Shaping an antibody against a flatworm TED complement domain protein

Our target is a TED complement domain-containing protein from Platyhelminthes, possibly just one domain of it: MGALSNLLYAMGNLEFSDSQRQASLALEYLCRTYPLVDEVVSESMGPVLHEEFIKNPDSHYLQMTPLQADILVSNKVNYTGGGWFTCFHQ

Our starting binder is this antibody Fv: VH: QVQLQESGPGLVKPSETLSLTCTVSGGSISIHLRTWIRQPPGKGLEWIGYIMNHGRIEYNPSLKSRVTISVDTSKSQFSLKLSSVTAADTAVYYCATRERLSDDIFNSRFVWGHGTTVTVSS VL: DIQMTQSPSSVSASVGDRVTITCRASQGVSIDLAWYQQKPGKAPKLLIYAADNLESGVPSRFSGSGSGTDFTLTISSLQPEDFATYYCQQSMFKTITFGQGTKVEIK

Predicted starting complex, target first:
């Protein structure tokens, strides 16, 4: 299980808002720093959620809808089924 | 197999805008970082910029004020415009995309077009 | 801004020689390093991606190694068709950068 998939899961886990915040800030840094990570994260969460979280990484998770949370929590299973989504390994 | 082909005018007058198009065939969802690169005669390779699938664009800082990269998804194309050209912009221009081969993001590499020569001359 | 520095700038070698080219990144790029061969008048040809993966159709005398900042391209037994300029490329960060090139000449 890769570090990227774990961060996406943590960002979507509505039960633990402190972990959501930390995951959101980490993901925003990785997306701004590493272009390939940015593309993979955008494909995993969709362009709307990606744009919203990038703009307000320290606060968007507070307004996260149940659908957005489900997309993030289930990303690894749904997107690895085709074999083309990869968690960043570090 | 992903394939790329550059097209556009081979001769551009100074102060005008260089405009090129890259046509992509053979793949779509595993393709990232639609990129332009150039090579002046006798010199090394210079990255111009790229556009990501979600619309984020990055340009070489030395060219940023003159460069526009755009995508036309309906035609499977992406384009380069370079304004206010001079003789220094004479080069072979390549398009390229990063193609992923598996779910490991590092298992990927750029696929290049054939290159097109653009000469800036009166 | 990340700089890629190749060594040597040029090398003159005989057929059958082992040739080693190095590429040093000013910051760590993990394994996101590619090697290209370019012959005069031709587009660059990918040899190695992800530091040590041989591209399909590339002869096995070519190999890559390294991670982080220090990378090596090796030609185990130089052939006449290996006369070319070789470039490394990183694409880990926002900017994509190439090494300045290493010209390999046959004696």
């Amino acid at each position: 299980m890769g570090a990227l998939s774990n961060l996406l899961y943590a960002m979507g886990n509505l039960e633990f808002s402190d972990s959501q915040r930390q995951a959101s800030l980490a993901l925003e840094y990785l997306c701004r720093t590493y272009p390939l990570v940015d593309e993979v994260v955008s494909e995993s969460m969709g362009p709307v959620l990606h744009e919203e979280f990038i703009k307000n990484p320290d606060s968007h998770y507070l307004q996260m809808t149940p659908l957005q949370a489900d997309i993030l929590v289930s990303n690894k299973v749904n997107y690895t089924g085709g074999g083309w989504f990869t968690c960043f390994h570090q | 197999q992903v394939q790329l082909q550059e097209s556009g005018p081979g001769l551009v007058k100074p102060s005008e805008t260089l405009s090129l198009t890259c046509t992509v065939s053979g793949g779509s969802i595993s393709i990232h970082l639609r990129t332009w690169i150039r090579q002046p005669p006798g010199k090394g390779l210079e990255w111009i910029g790229y556009i990501m699938n979600h619309g984020r664009i990055e340009y070489n800082p030395s060219l940023k004020s003159r460069v526009t990269i755009s995508v036309d998804t309906s035609k499977s194309q992406f384009s380069l415009k370079l304004s206010s050209v001079t003789a220094a912009d004479t080069a072979v221009y390549y398009c390229a995309t990063r193609e992923r081969l598996s779910d490991d993001i590092f298992n990927s590499r750029f696929v290049w077009g054939h290159g097109t020569t653009v000469t800036v001359s009166s | 801004d990340i700089q890629m520095t190749q060594s040597p700038s040029s090398v003159s070698a005989s057929v059958g020689d082992r040739v080693t080219i190095t590429c040093r990144a000013s910051q760590g790029v993990s394994i996101d390093l590619a090697w290209y061969q370019q012959k005069p008048g031709k587009a660059p040809k990918l040899l190695i991606y992800a530091a040590d993966n041989l591209e399909s159709g590339v002869p096995s005398r070519f190999s890559g190694s390294g991670s982080g900042t220090d990378f090596t391209l090796t030609i185990s037994s130089l052939q006449p068709e290996d006369f070319a300029t070789y470039y490394c490329q990183q694409s880990m960060f926002k900017t994509i950068t190439f090494g300045q090139g290493t010209k390999v000449e046959i004696k």

The site combines a helical stretch from C31 to E43, nearby H50, and a loop and helix from N78 to F88. Target residues carry no prefix, while H: and L: mark the antibody's heavy and light chains, each numbered sequentially. Every structure and outcome here is a computed prediction, and nothing has been measured. Each step mutates the baseline, meaning the best design so far.

We begin in CDR-H3 with H:R100->N, H:D104->Q and H:S108->A. The variant is a drop, predicted to bind worse. H:R100 grazes V40 and E43, H:S108 grazes L36, and H:D104 has no steady partner. The variant has no reliable placement, so we cannot say which mutation hurts.

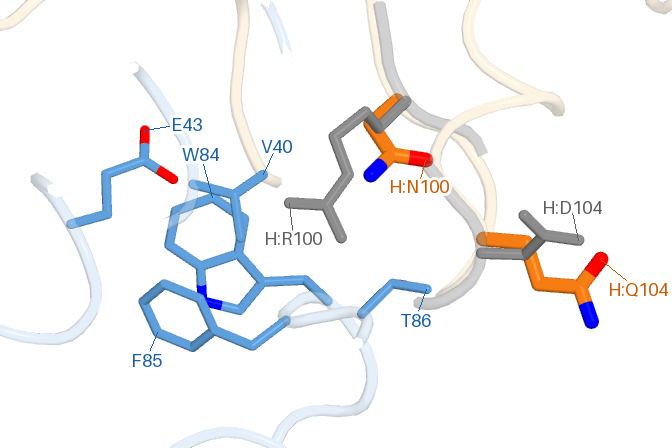
H:R100->N and H:D104->Q are overlaid on the baseline pose near V40, E43 and W84, with old side chains gray, new ones orange and target residues blue. Here and below, any dashes link polar atoms that lie close in one sampled model; the text goes by what most predictions agree on, which may be fewer bonds.

Once H:I29->M, H:Y50->L and H:H54->Y are made, the predicted interaction is undermined. In the baseline, H:I29 brushes E43, H:Y50 rests on P35, and H:H54 hydrogen-bonds to D38 beside S42 and H50. Tyrosine may be too long for that polar niche, but the variant's pose is too uncertain to tell.

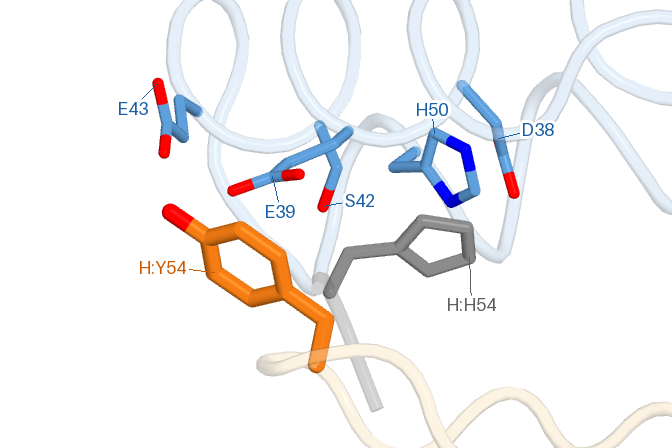
H:H54->Y is shown with D38, E39, S42 and H50.

With H:Y50->V and H:I105->Y, engagement likely fades. The original side chains cover P35, L36 and V40. Shrinking one and enlarging the other could spoil that hydrophobic fit, though no dependable pose emerges.

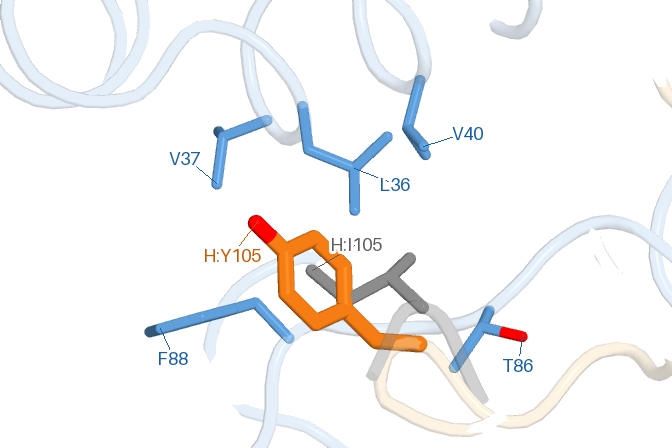
H:I105->Y is overlaid on the baseline pose near L36, V37 and V40.

The variant with H:N53->S and H:D104->N is a drop, with weaker predicted binding. H:N53 in CDR-H2 lies against E39 and hydrogen-bonds to it through its backbone, while H:D104 holds nothing steadily. The new contacts cannot be established.

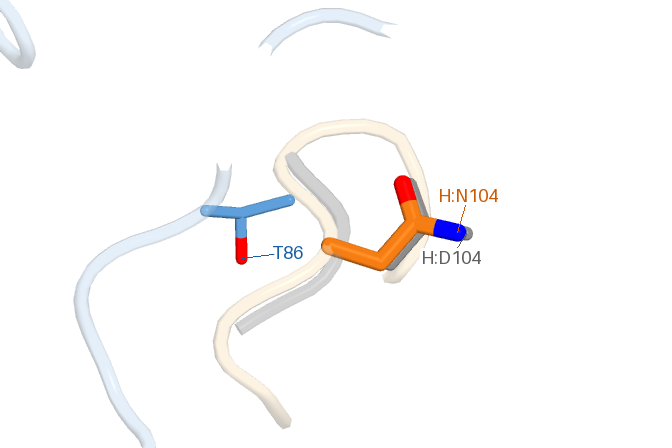
H:D104->N is overlaid on the baseline pose near T86.

Once H:R100->Y is made alone, the modelled interaction weakens, and the pose becomes uncertain. The arginine only skims V40 and E43, yet both replacements tried accompany a loss. Perhaps its positive charge suits this acidic helix.

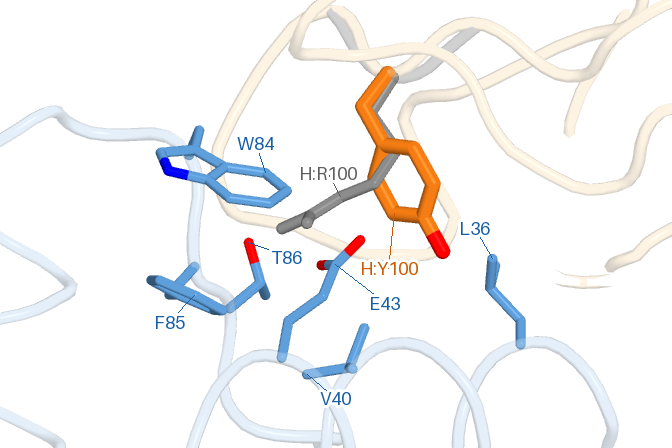
H:R100->Y is overlaid on the baseline pose near L36, V40 and E43.

With L:F93->L in CDR-L3, engagement likely fades. Phenylalanine lies against T33 and Y34, whereas the leucine variant finds no convincing pose. A flat ring probably covers this surface better.

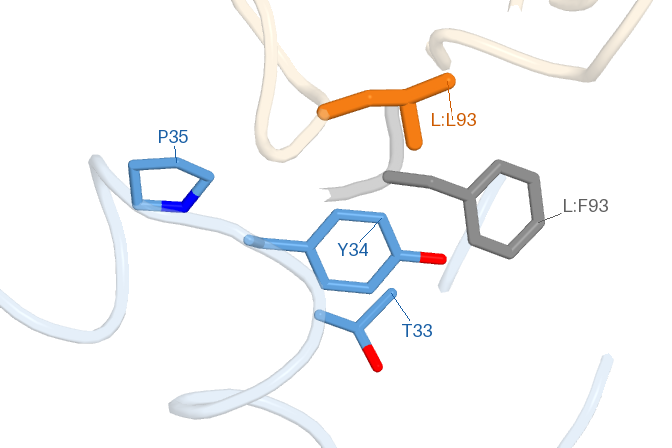
L:F93->L is shown with T33, Y34 and P35.

The H:D104->N variant is a keeper, predicted to bind better, and becomes the baseline. Where aspartate has no stable contact, asparagine lightly touches N78 through G81. Dropping the negative charge while keeping a polar group may ease the approach to this loop. That also casts suspicion on H:N53->S in the earlier pair.

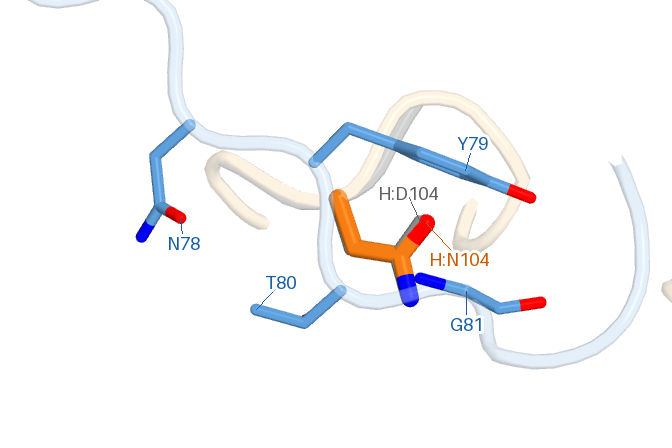
H:D104->N is shown with N78, Y79, T80 and G81, the old binder overlaid on the new pose.

Once H:H32->V and L:M92->L are made, the predicted interaction is greatly strengthened, and we carry both forward. Valine in CDR-H1 sits against E39, as histidine did. Leucine keeps Y34 and W84 but gives up F88. Nearby, H:H54 gains a hydrogen bond to E39, and H:N53 trades its backbone bond to E39 for a side-chain one. The less flexible leucine may sit better among the aromatics, but neither mutation is tested alone.

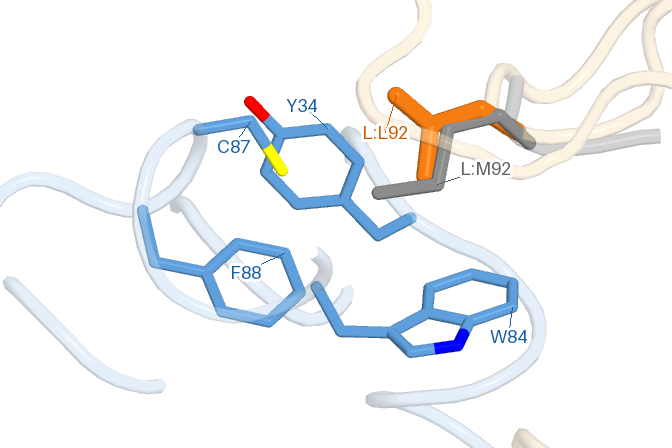
L:M92->L is shown with Y34, W84, C87 and F88.

With H:N53->H and L:L92->F, engagement likely remains steady, so the baseline stays. Histidine loses asparagine's hydrogen bond to E39, while phenylalanine keeps Y34 and W84 and adds C87. Gains and losses may simply cancel.

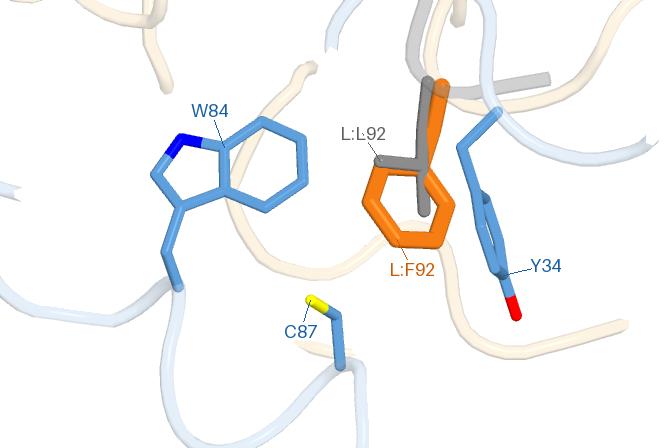
L:L92->F is shown with Y34, W84 and C87.

The L:S30->D variant in CDR-L1 brings no predicted gain or loss, and we leave it behind. Serine bonds to the G83 backbone and touches C87, whereas aspartate leans on F85. L:I31 loses W84, but L:K94 gains a backbone bond with T33. This position seems to have some latitude.

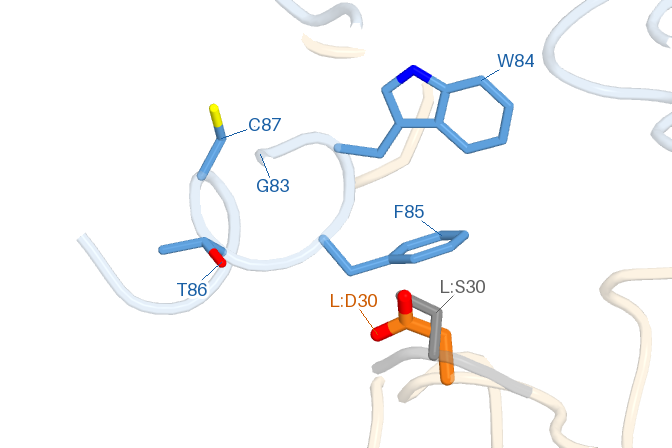
L:S30->D is shown with G83, F85 and C87.

Once H:F106->S, L:L92->K and L:F93->Y are made, the predicted interaction is severely undermined. In this baseline, H:F106 nestles among L36, Y79, W84 and F88. Serine keeps only Y79 of these, bonding instead to the T80 and G81 backbone. Lysine loses W84, tyrosine retains T33 and Y34, and the pose shifts. The new hydrogen bonds apparently cannot repay the lost hydrophobic packing.

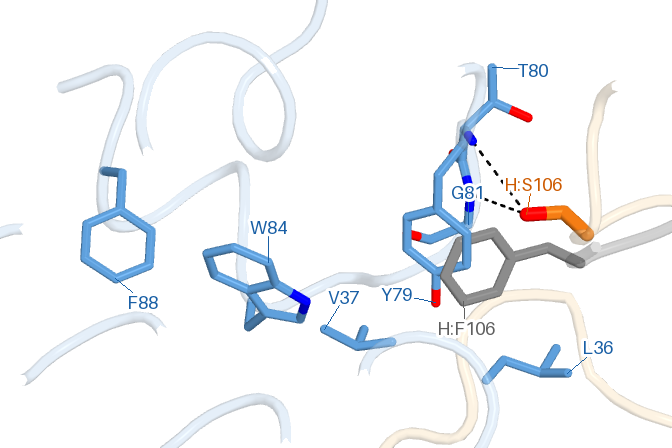
H:F106->S is shown with L36, Y79, T80, G81, W84 and F88.

With H:N104->L, engagement likely fades sharply. By now the asparagine rests on Y79 and hydrogen-bonds to T80's backbone and side chain. Leucine is similar in size but cannot make those bonds, and it has no lasting contact. Its neighbor H:I105 also loses E39 and V40. So this position seems to need a polar group as well as neutrality.

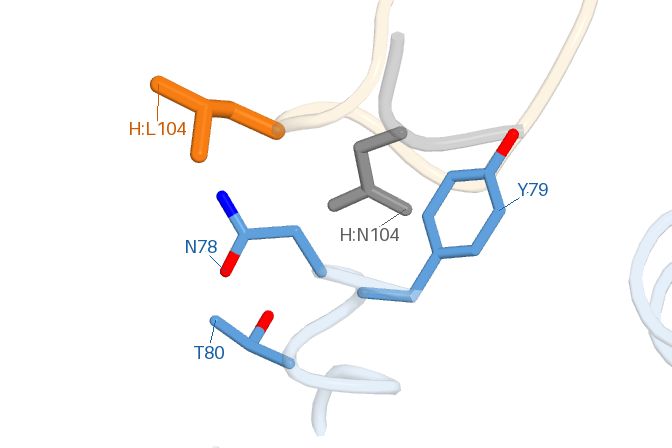
H:N104->L is shown with N78, Y79 and T80.

The variant with H:I105->M and L:I31->L gives no gain and no loss in predicted binding, and the baseline stands. Methionine still meets L36, E39 and V40, and leucine still meets G83 and W84. These conservative hydrophobic swaps appear to do the same job.

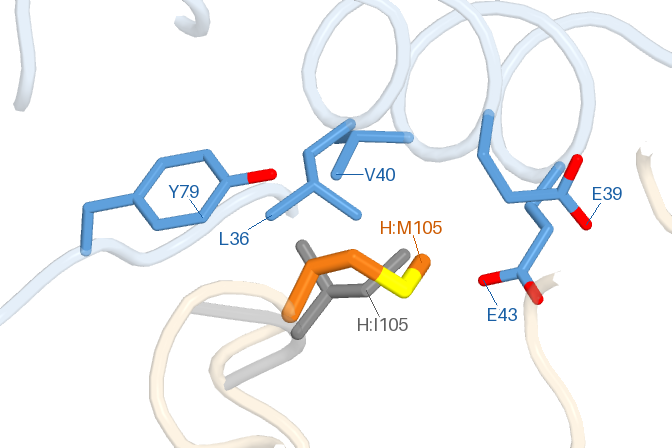
H:I105->M is shown with L36, E39 and V40.

Once H:F106->Y and L:L92->F are made, the modelled interaction is badly weakened. Tyrosine keeps L36 and Y79 but loses W84 and F88, while the light-chain phenylalanine holds Y34 and W84. Since L:L92->F was tolerated in another pair, the added hydroxyl is the likelier problem, perhaps unwelcome in a snug, oily pocket.

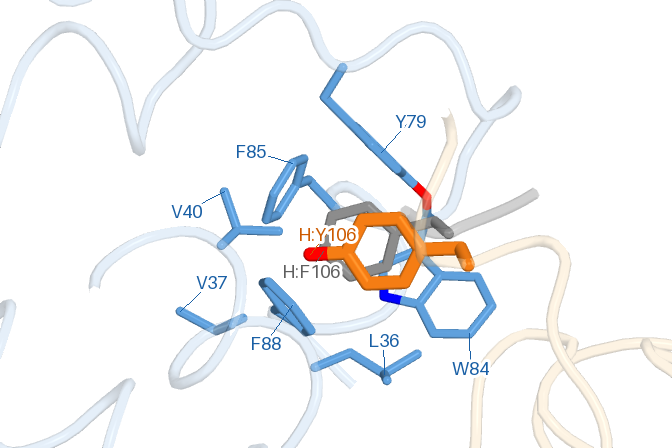
H:F106->Y is shown with L36, Y79, W84 and F88.

With H:F106->N and L:L92->D, engagement likely falls steeply. Asparagine keeps Y79 and bonds to T80 but abandons L36, W84 and F88. Aspartate keeps Y34 but leaves W84 for G82 and the G83 backbone, and the pose moves. Again, polar contacts seem a poor exchange for burying these hydrophobic residues.

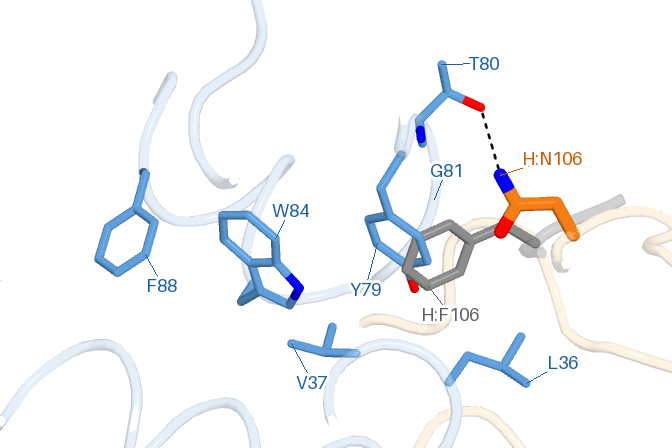
H:F106->N is shown with L36, Y79, T80, W84 and F88.

The variant with H:I31->F, H:V32->H and L:F93->Y is a keeper, predicted to bind better, and all three enter the baseline. Position H:31 has no steady contact either way, the restored histidine still meets E39, and tyrosine still covers T33 and Y34. Around them, H:L33 settles on P35, H:M52 regains D38, and H:N53 recovers its backbone bond to E39, while H:H54 loses its own bond to E39. The mutated residues' contacts do not explain the gain, which may come from subtle loop adjustments.

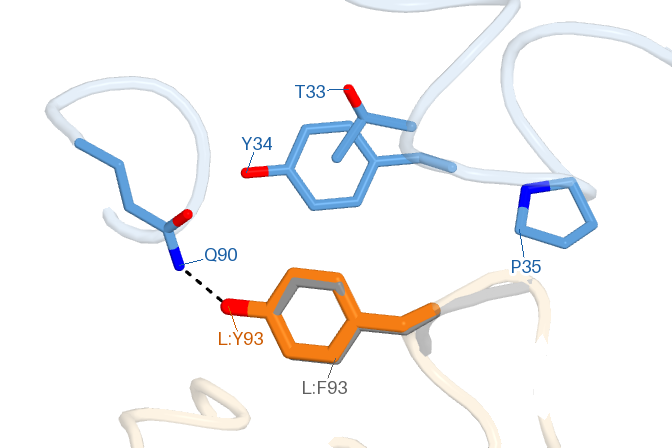
L:F93->Y is shown with T33, Y34 and P35.

Once H:L33->G, H:R56->H and L:L92->F are made, the predicted interaction is heavily undermined, and no trustworthy pose remains. Glycine has no side chain to cover P35. Histidine is unlikely to reproduce arginine's salt bridge to D38 and its hydrogen bonds to the C31 and R32 backbone. With L:L92->F tolerated before, the heavy-chain mutations are the main suspects.

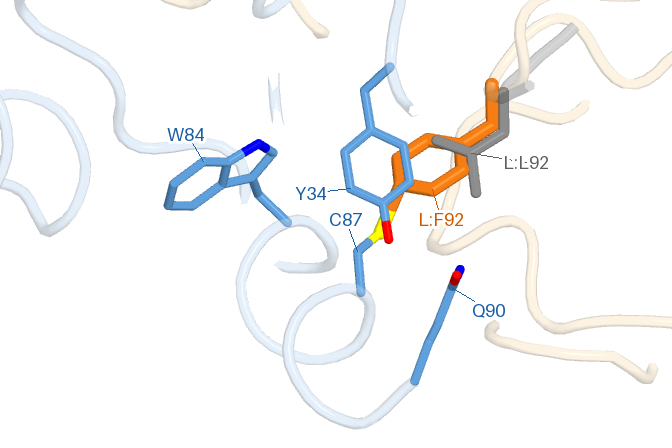
L:L92->F is shown with Y34, W84 and C87.

Our best design therefore differs from the start by H:I31->F, H:D104->N, L:M92->L and L:F93->Y. It is predicted to bind far better, with a confidently modelled interface: VH: QVQLQESGPGLVKPSETLSLTCTVSGGSISFHLRTWIRQPPGKGLEWIGYIMNHGRIEYNPSLKSRVTISVDTSKSQFSLKLSSVTAADTAVYYCATRERLSDNIFNSRFVWGHGTTVTVSS VL: DIQMTQSPSSVSASVGDRVTITCRASQGVSIDLAWYQQKPGKAPKLLIYAADNLESGVPSRFSGSGSGTDFTLTISSLQPEDFATYYCQQSLYKTITFGQGTKVEIK

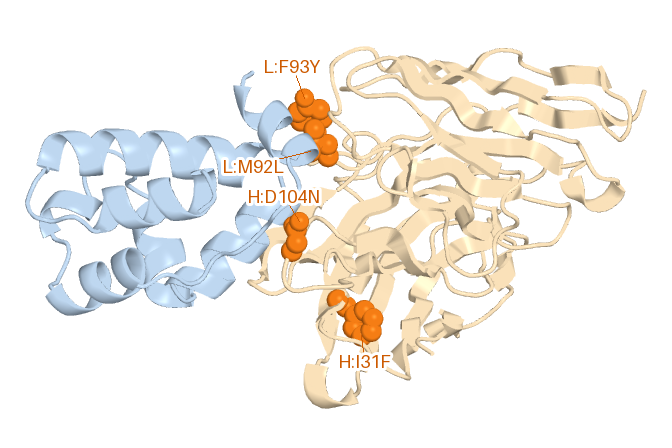
The final complex shows the target in pale blue, the binder in pale orange and the changed side chains as orange spheres.

So what does this target want? The predictions favor a hydrophobic center, with phenylalanine at H:106 among L36, V37, Y79, W84 and F88. Around it they favor aliphatic side chains at H:105 and L:31, a nonpolar one such as leucine at L:92, and an aromatic ring at L:93 over T33 and Y34. H:L33, H:Y50 and H:M52 cover P35.

At the edges, they favor polar partners: H:N53 and H:H54 for E39 and D38, arginines at H:56 and H:100 for salt bridges to D38 and E43, and asparagine at H:104 beside Y79 and T80. They disfavor aspartate or leucine at H:104, leucine at L:93 and tyrosine at H:100. On evidence from combined mutations only, they also argue against polar groups at H:106, charge at L:92, and trimming the side chains that cover P35.